Designing a Nanobody Against UPF0102 Protein A2390_00830

The surface covered by this nanobody lay across the N-terminal helix of its target, UPF0102 protein A2390_00830 from Candidatus Liptonbacteria, and a strand near the C-terminus. It mixed leucines, valines and a tyrosine with charged lysines and glutamates. Every structure and effect described here was computed, and none was measured.

Target sequence: MAFHLKIGKLGEELACGYLKESGYKLVERNWGKKFGEIDIIAINTSKILVFVEVKTIKVYAKSFGDNSANLLISPEDNLTKAKLIKLKKICEFYANLHPELVKDAGWRIDLVAVVVNEKKVKVRHYKNIGI

Starting nanobody sequence: QVQLVESGGGLAKPGGSLRLSCVATGTDGGVNVMGWYRQAPGKDRELVAEIYRSGFMNYADSVKGRFTISRDDAKNAVYLQMSDLKSEDTAVYYCNIIIFRLRGLIYNISDYWGQGTRVTVSS

Predicted starting complex, target first:
């Protein structure tokens, strides 16, 4: 029954749930300009402004074991250099528009991967991927 | 204890309309996916329509253009507006909700079903 779900359509919602449970305060979602879009904008428990890119990743158990799924989830495998450059530009644009949110704590870019195999949905959080 | 209360079924003529409603209680939070399935006599239960919290909607090909799904998250309700009804739409219609609950880094998936509301389309 649940296997027919379009998990890719749920990825951002599940990432938001994870961030809230982790103590993040959500500021905005799907914020964009012509040159890019930011999936989630949040403030962590240390008051750092965090821009979150969300990826939904399906791992087919017949092709890969659970250990192989862990090896396939890295920032380099989920974000091209070109995508990261575009993401940095739009995040910097937002940060310049909102100095009250940046203050002394600064800002960073994170990746949240929502990883789906046959029977599990796992969340992986990669902090500070722009550096 | 999650409970689903369906309403709006009944008898319709071909070309007619019905609106199904389903209200969920006891969910302790948001519902990720809400939807309607149907089971005709002698057939397997099949998806009719589902709606994601984001607003994304998925319809069975047999009902596209005739049925419209919607949700009201304040009421935890899902609706199915059925128009241009055909005899092939005769079935018991079941409300379904799906909730993802995070525990650590793993989401547990729970699904819940209504008891069904009968829709009969007869000439």

Residues are numbered sequentially along each chain, rather than by an antibody convention. In the starting model, the binder's second complementarity-determining loop, CDR2, faced target Lys6, Lys9, Leu10 and Glu13. CDR3 covered the helix from target Leu5 to Glu21 and paired its backbone with target Val121 and Val123. CDR1 and the framework added contacts toward the start of the target chain. This nanobody served as the first working design, and each variant was made from, and compared with, the working design of the moment.

1. Proline in place of Ile109, in CDR3, came out ahead in the prediction. The isoleucine had only grazed target Ala2 and Val121, whereas the proline rested against target Met1 and Lys119. Proline offers a compact nonpolar ring and restricts the backbone, so closer packing or a steadier loop may have helped. This variant became the working design.

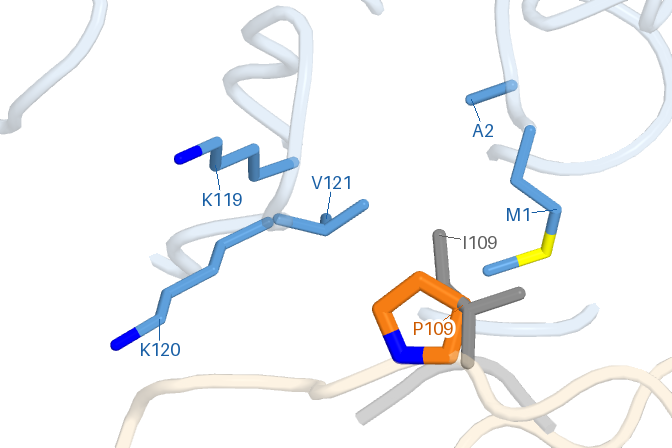
Proline (orange) in place of Ile109 (gray), with target residues including Met1, Lys119 and Val121 in blue. These views use one predicted model apiece and draw its polar contacts as dashes; the description keeps to bonds found in a majority of the models.

2. Glutamate in place of Asp111, also in CDR3, left predicted affinity about the same. The aspartate had lain against target Met1, while the glutamate, with the same charge on a longer side chain, only brushed it. The looser contact appeared to matter little, and the working design kept aspartate.

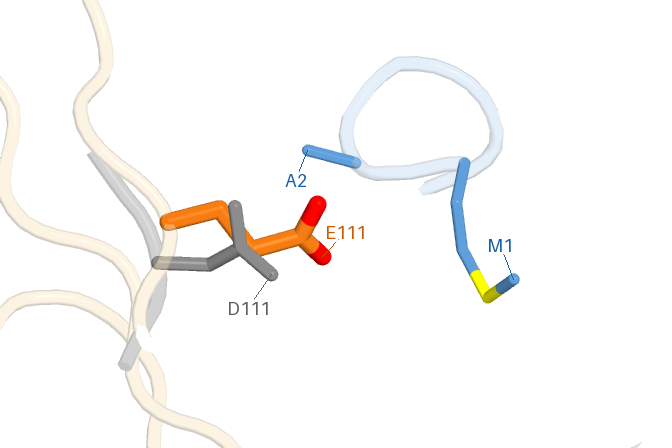
Glutamate in place of Asp111, shown with target Met1 and Ala2.

3. Threonine in place of Asn32, in CDR1, together with glutamate in place of Asp111, was predicted to strengthen binding. Old and new residues at position 32 both made only glancing contact with target Leu10 and Leu14, and both acids at position 111 lay against target Met1. Binder Tyr52 lost its packing against target Lys6. These contacts did not explain the gain. The neutral result for glutamate alone pointed to threonine or to the combination, but threonine was never tried separately. Both substitutions were carried forward.

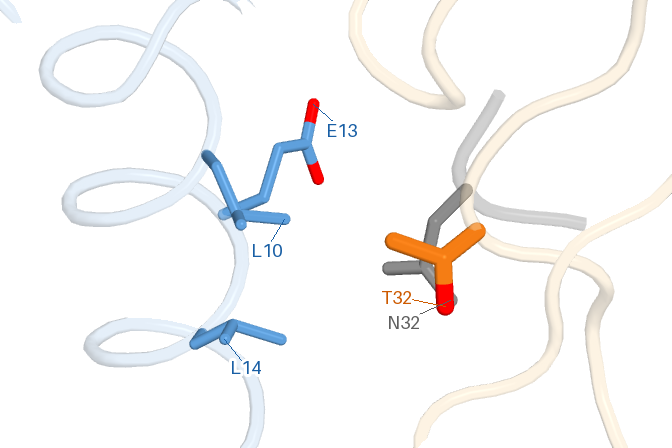
Threonine in place of Asn32, shown with target Leu10, Glu13 and Leu14.

4. Methionine in place of Arg53, in CDR2, made no appreciable difference to the prediction. Although the arginine had formed a salt bridge with target Glu13 in the starting model, it scarcely reached that residue in the working design, and methionine did likewise. The positive charge therefore seemed dispensable, but the substitution was not adopted.

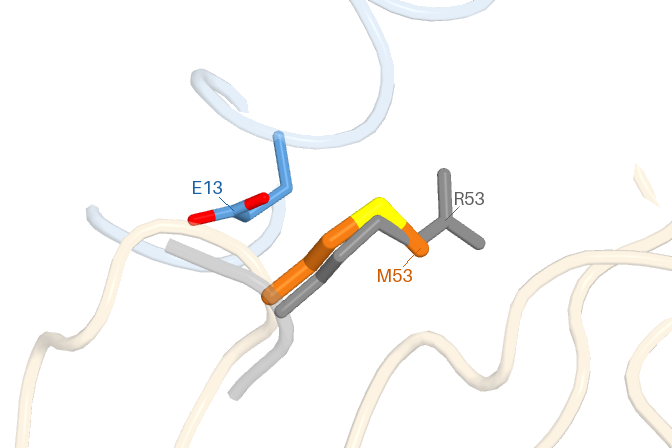
Methionine in place of Arg53, shown with target Glu13.

5. With tyrosine in place of Phe100, in CDR3, predicted affinity was essentially unchanged. Both rings sat on the hydrophobic patch formed by target Leu10, Leu14 and Val121, though tyrosine gave up the contact with target Leu5. The site apparently tolerated an added hydroxyl group without rewarding it, and phenylalanine stayed.

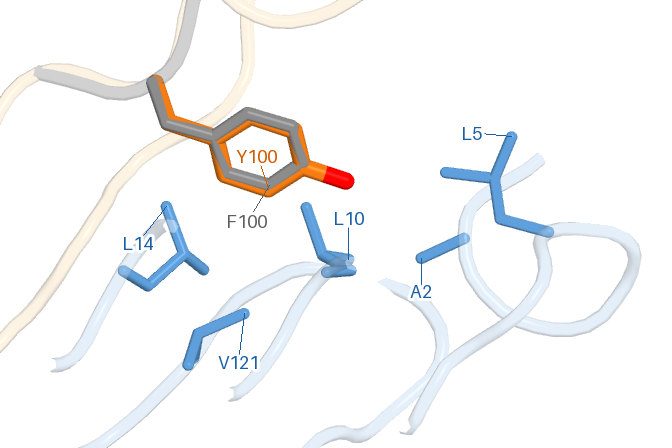
Tyrosine in place of Phe100, shown with target Leu5, Leu10, Leu14 and Val121.

6. Tryptophan in place of Phe56, in CDR2, combined with leucine in place of Tyr107, in CDR3, came out far behind in the prediction. Phe56 had leaned on target Lys6 and Lys9. Tyr107 had nestled against target Leu14, Val121 and Val123, hydrogen-bonded to the backbone of target Leu14 and Tyr18, and paired its own backbone with that of Val121. The variant could not be placed reliably on the target, so its contacts were unknown. Leucine lacks tyrosine's ring and hydroxyl, and tryptophan needs more room than phenylalanine, so either could have been responsible. Neither was kept.

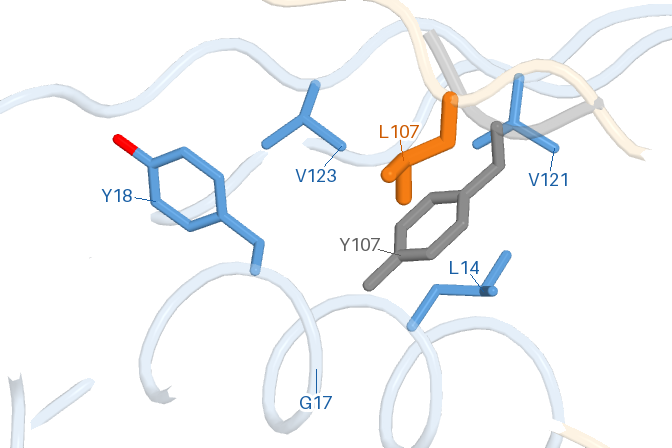
Leucine in place of Tyr107, shown with target Leu14, Tyr18, Val121 and Val123.

7. Glutamine in place of Tyr52, in CDR2, was predicted to weaken binding greatly. The tyrosine had hydrogen-bonded to the backbone of target Lys6 and lain along target Lys9 and Leu10; glutamine kept only the Leu10 contact. Hydrogen bonds from binder Tyr37 to target His4 and from the backbone of binder Ser54 to target Glu13 also disappeared. A flexible amide probably could not replace the broad, rigid ring, and tyrosine was retained.

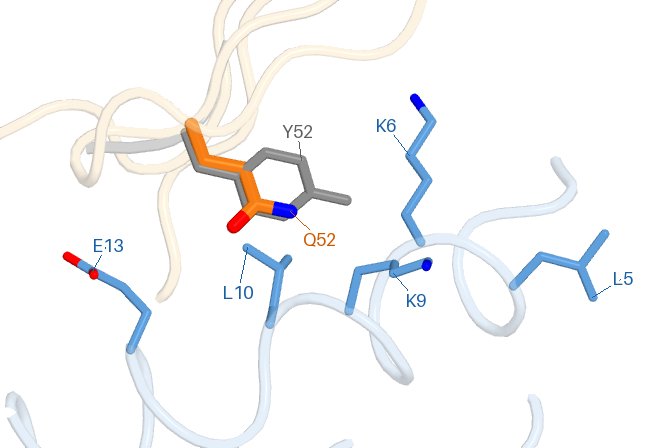
Glutamine in place of Tyr52, shown with target Lys6, Lys9, Leu10 and Glu13.

8. With glutamate in place of Thr32, predicted affinity was much lower. Threonine had skimmed target Leu10 and Leu14. The longer glutamate made fuller contact with Leu14 but brought its negative charge close to target Glu13. Repulsion between the carboxylates likely outweighed the added packing, and the variant was set aside.

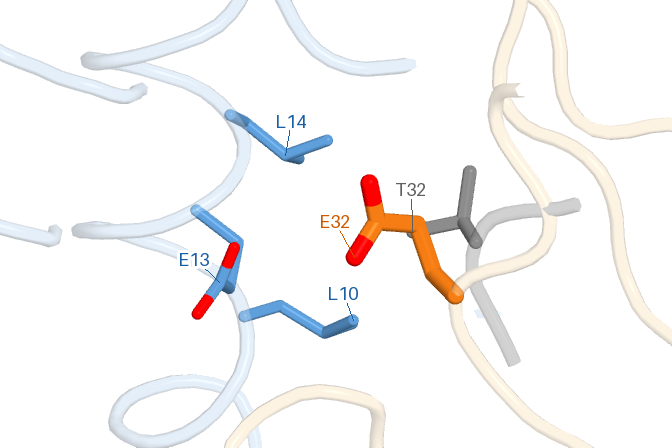
Glutamate in place of Thr32, shown with target Leu10, Glu13 and Leu14.

9. Valine in place of Tyr52 came out behind in the prediction. The tyrosine's contacts with target Lys6, Lys9 and Leu10 gave way to packing against target Leu5 and Glu13. Binder Glu50 and Phe56 gained contact with target Leu5 as binder Ile98 lost it, and binder Tyr37 again lost its hydrogen bond to target His4. The rearranged interface seemed to compensate only partly for the missing ring and hydroxyl, and Tyr52 remained.

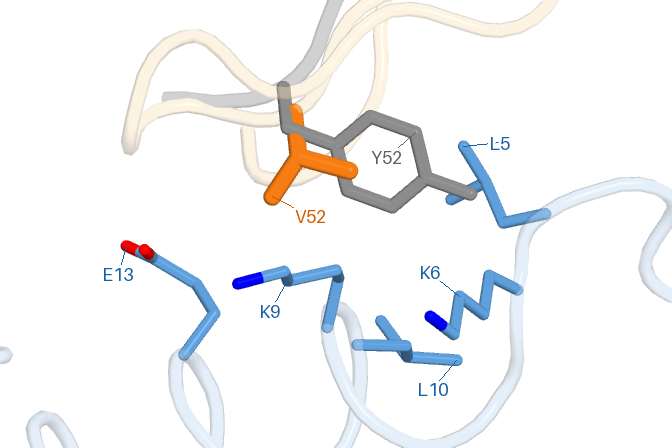
Valine in place of Tyr52, shown with target Leu5, Lys6, Lys9, Leu10 and Glu13.

10. Isoleucine in place of Arg103, in CDR3, finished about level with the working design in the prediction. Neither side chain made a lasting contact with the target, which plausibly explained why exchanging a charged residue for a hydrophobic one mattered so little. Arginine was kept.

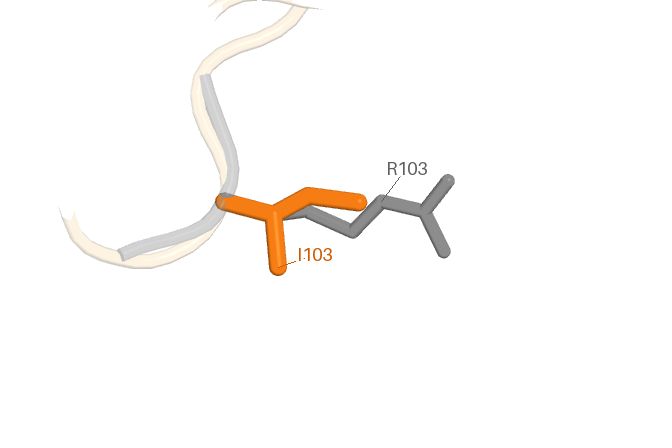
Isoleucine in place of Arg103, with no target residue near enough to be drawn.

11. Lysine in place of Leu102, in CDR3, was predicted to weaken binding sharply. The leucine had rested on target Tyr18 and Glu21, and lysine traded this packing for a salt bridge with Glu21. Binder Leu105 also lost contact with target Tyr18, and binder Tyr107 lost its packing and hydrogen bond with target Leu14, although binder Tyr52 gained contact with target Glu13. The new charge pair apparently could not repay the disruption of a hydrophobic cluster, so leucine stayed.

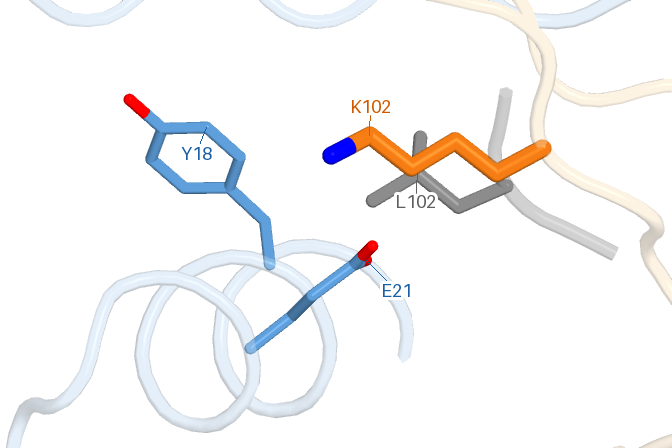
Lysine in place of Leu102, shown with target Tyr18 and Glu21.

12. Asparagine in place of Ser54, in CDR2, fell far behind in the prediction. Serine had hydrogen-bonded to target Glu13 through its backbone and its side chain. Asparagine instead bonded to the backbone of target Lys9 and pressed against target Leu10. Binder Phe100 exchanged target Leu10 and Leu14 for Ile7, binder Val33 left target Leu5, and binder Tyr52 regained packing against target Lys6. The larger side chain may have shifted the binder off its hydrophobic footing, and it was not adopted.

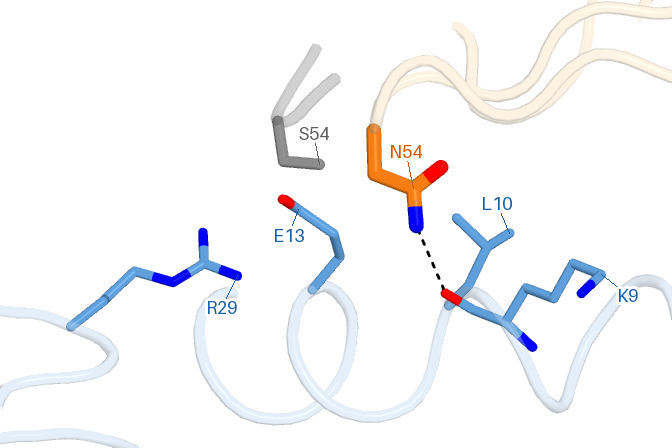
Asparagine in place of Ser54, shown with target Lys9, Leu10, Glu13 and Arg29.

13. Glutamate in place of Pro109 gave a far lower predicted affinity. The proline had sat against target Met1 and Lys119, but no dependable binding arrangement emerged for the variant. Although an acid might have been expected to pair with that lysine, the position seemed better suited to a nonpolar residue. The working design kept proline.

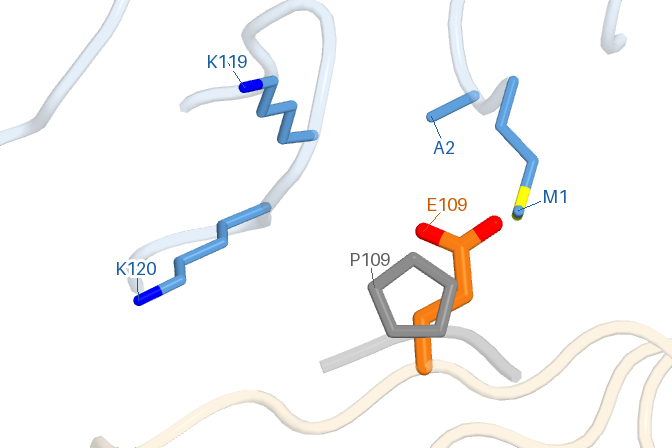
Glutamate in place of Pro109, overlaid on the working design's pose, with target Met1, Ala2, Lys119 and Lys120.

14. Glutamine in place of Tyr52 together with asparagine in place of Ser54 came out far behind in the prediction, as each had separately. Gln52 touched target Lys9 and Leu10, and Asn54 bonded to the Lys9 backbone, but their predecessors' hydrogen bonds to target Lys6 and Glu13 were gone. Among other shifts, binder Glu50 gained a salt bridge with target Lys6, while binder Phe56 lost that lysine and binder Tyr37 lost its bond to target His4. Neither substitution rescued the other, and both were discarded.

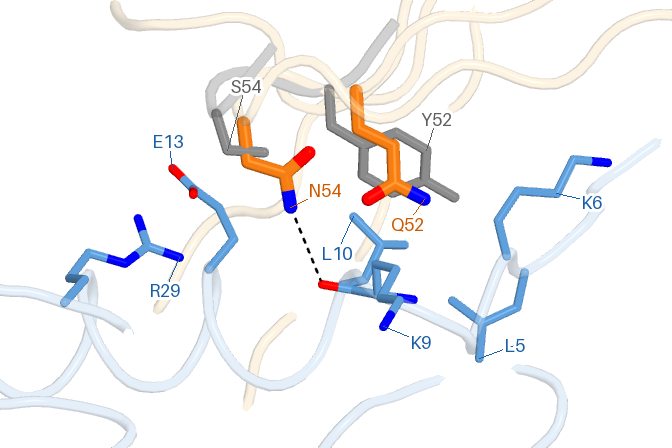
Glutamine in place of Tyr52 and asparagine in place of Ser54, shown with target Lys6, Lys9, Leu10 and Glu13.

15. Glutamine in place of Asn108, in CDR3, had little effect on predicted binding. The longer amide settled against target Lys120, which asparagine had only just reached. Extra contact with a flexible loop lysine was perhaps worth little, and the working design was unchanged.

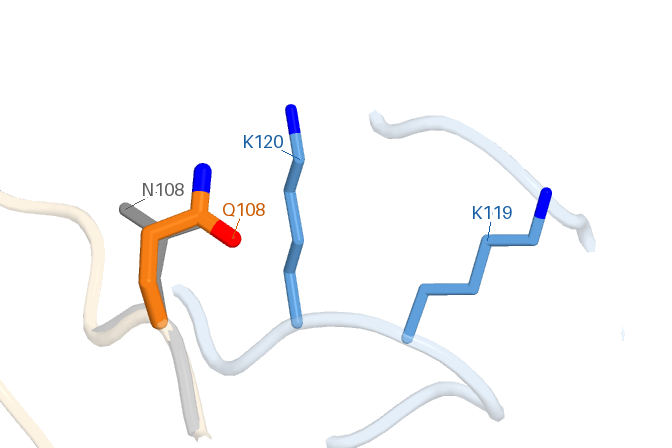
Glutamine in place of Asn108, shown with target Lys119 and Lys120.

16. With glycine in place of Ser54, predicted affinity was higher. The backbone hydrogen bond to target Glu13 survived, while the side-chain bond vanished and binder Val33 lost contact with target Leu5. The contacts alone thus did not account for the gain. Taken with the asparagine result, it suggested a tight space or a backbone conformation that favored the smallest residue. Glycine entered the working design.

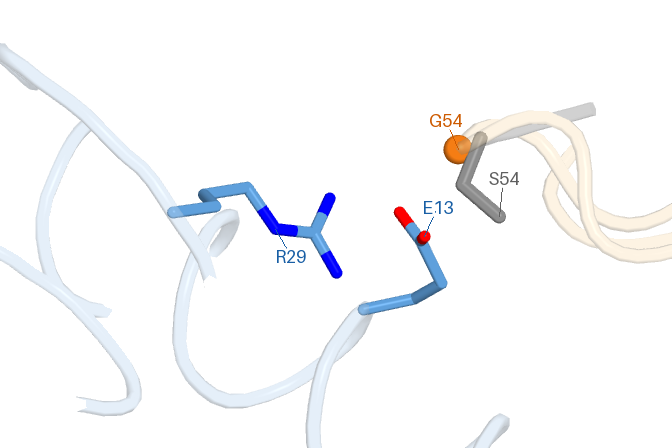
Glycine in place of Ser54, shown with target Glu13 and Arg29.

17. Alanine in place of Ile106 and glutamine in place of Tyr107, both in CDR3, were together predicted to weaken binding severely. Ile106 had lain against target Lys120 and Lys122, while Tyr107 had bridged the target's helix and strand. The variant's position on the target was too uncertain for contacts to be assigned. Both substitutions removed nonpolar surface, a plausible cause, but their effects could not be separated. Neither was carried forward.

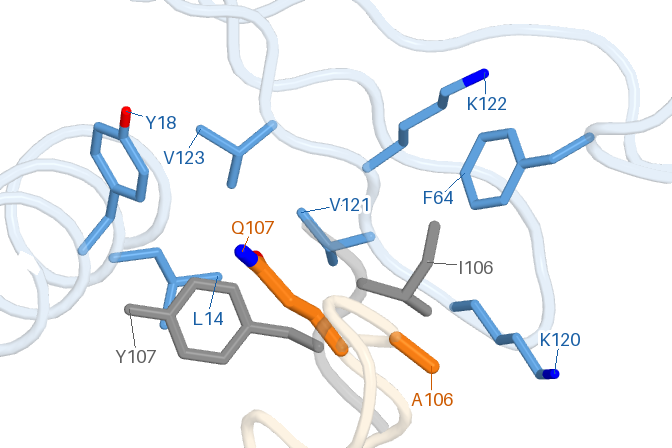
Alanine in place of Ile106 and glutamine in place of Tyr107, overlaid on the working design's pose, with target Leu14, Tyr18 and Lys120 through Val123.

The best design overall was variant 16, which carried Thr32, Gly54, Pro109 and Glu111. It came out far ahead of the starting nanobody in the prediction, and its interface was modelled with confidence.

Final nanobody sequence: QVQLVESGGGLAKPGGSLRLSCVATGTDGGVTVMGWYRQAPGKDRELVAEIYRGGFMNYADSVKGRFTISRDDAKNAVYLQMSDLKSEDTAVYYCNIIIFRLRGLIYNPSEYWGQGTRVTVSS

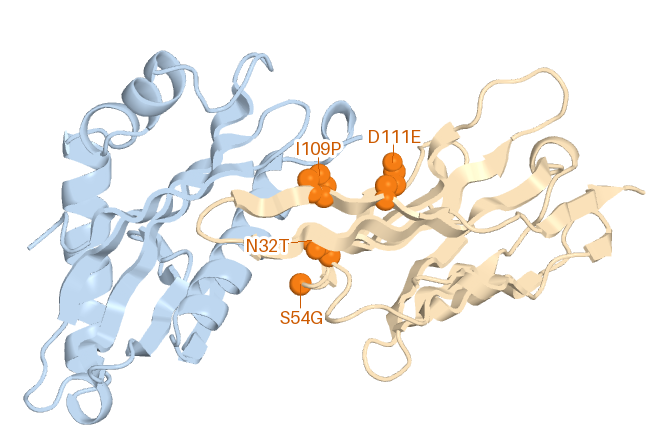
The final complex, with the target in pale blue, the binder in pale orange and side chains that differ from the start as orange spheres.

Against this target, the predictions favored a largely hydrophobic CDR3 spanning helix and strand. An aromatic ring at binder position 100 covered target Leu10, Leu14 and Val121, leucines at 102 and 105 met target Tyr18, and proline at 109 fitted against target Met1 and Lys119. The backbones of binder Leu105 and Tyr107 paired with the target strand. Binder Phe56, Ile106 and Tyr107 appeared worth preserving, although they were changed only in paired substitutions. In CDR2, the predictions favored tyrosine at 52 and glycine at 54, whose backbone bonded to target Glu13, while binder Tyr37 and Glu50 held target His4. Binder positions 53, 103, 108 and 111 tolerated the substitutions tried. The changes to avoid, by these predictions, were glutamate at 32 or 109, a larger residue such as asparagine at 54, loss of the tyrosine at 52, and the exchange of hydrophobic packing at 102 for a salt bridge.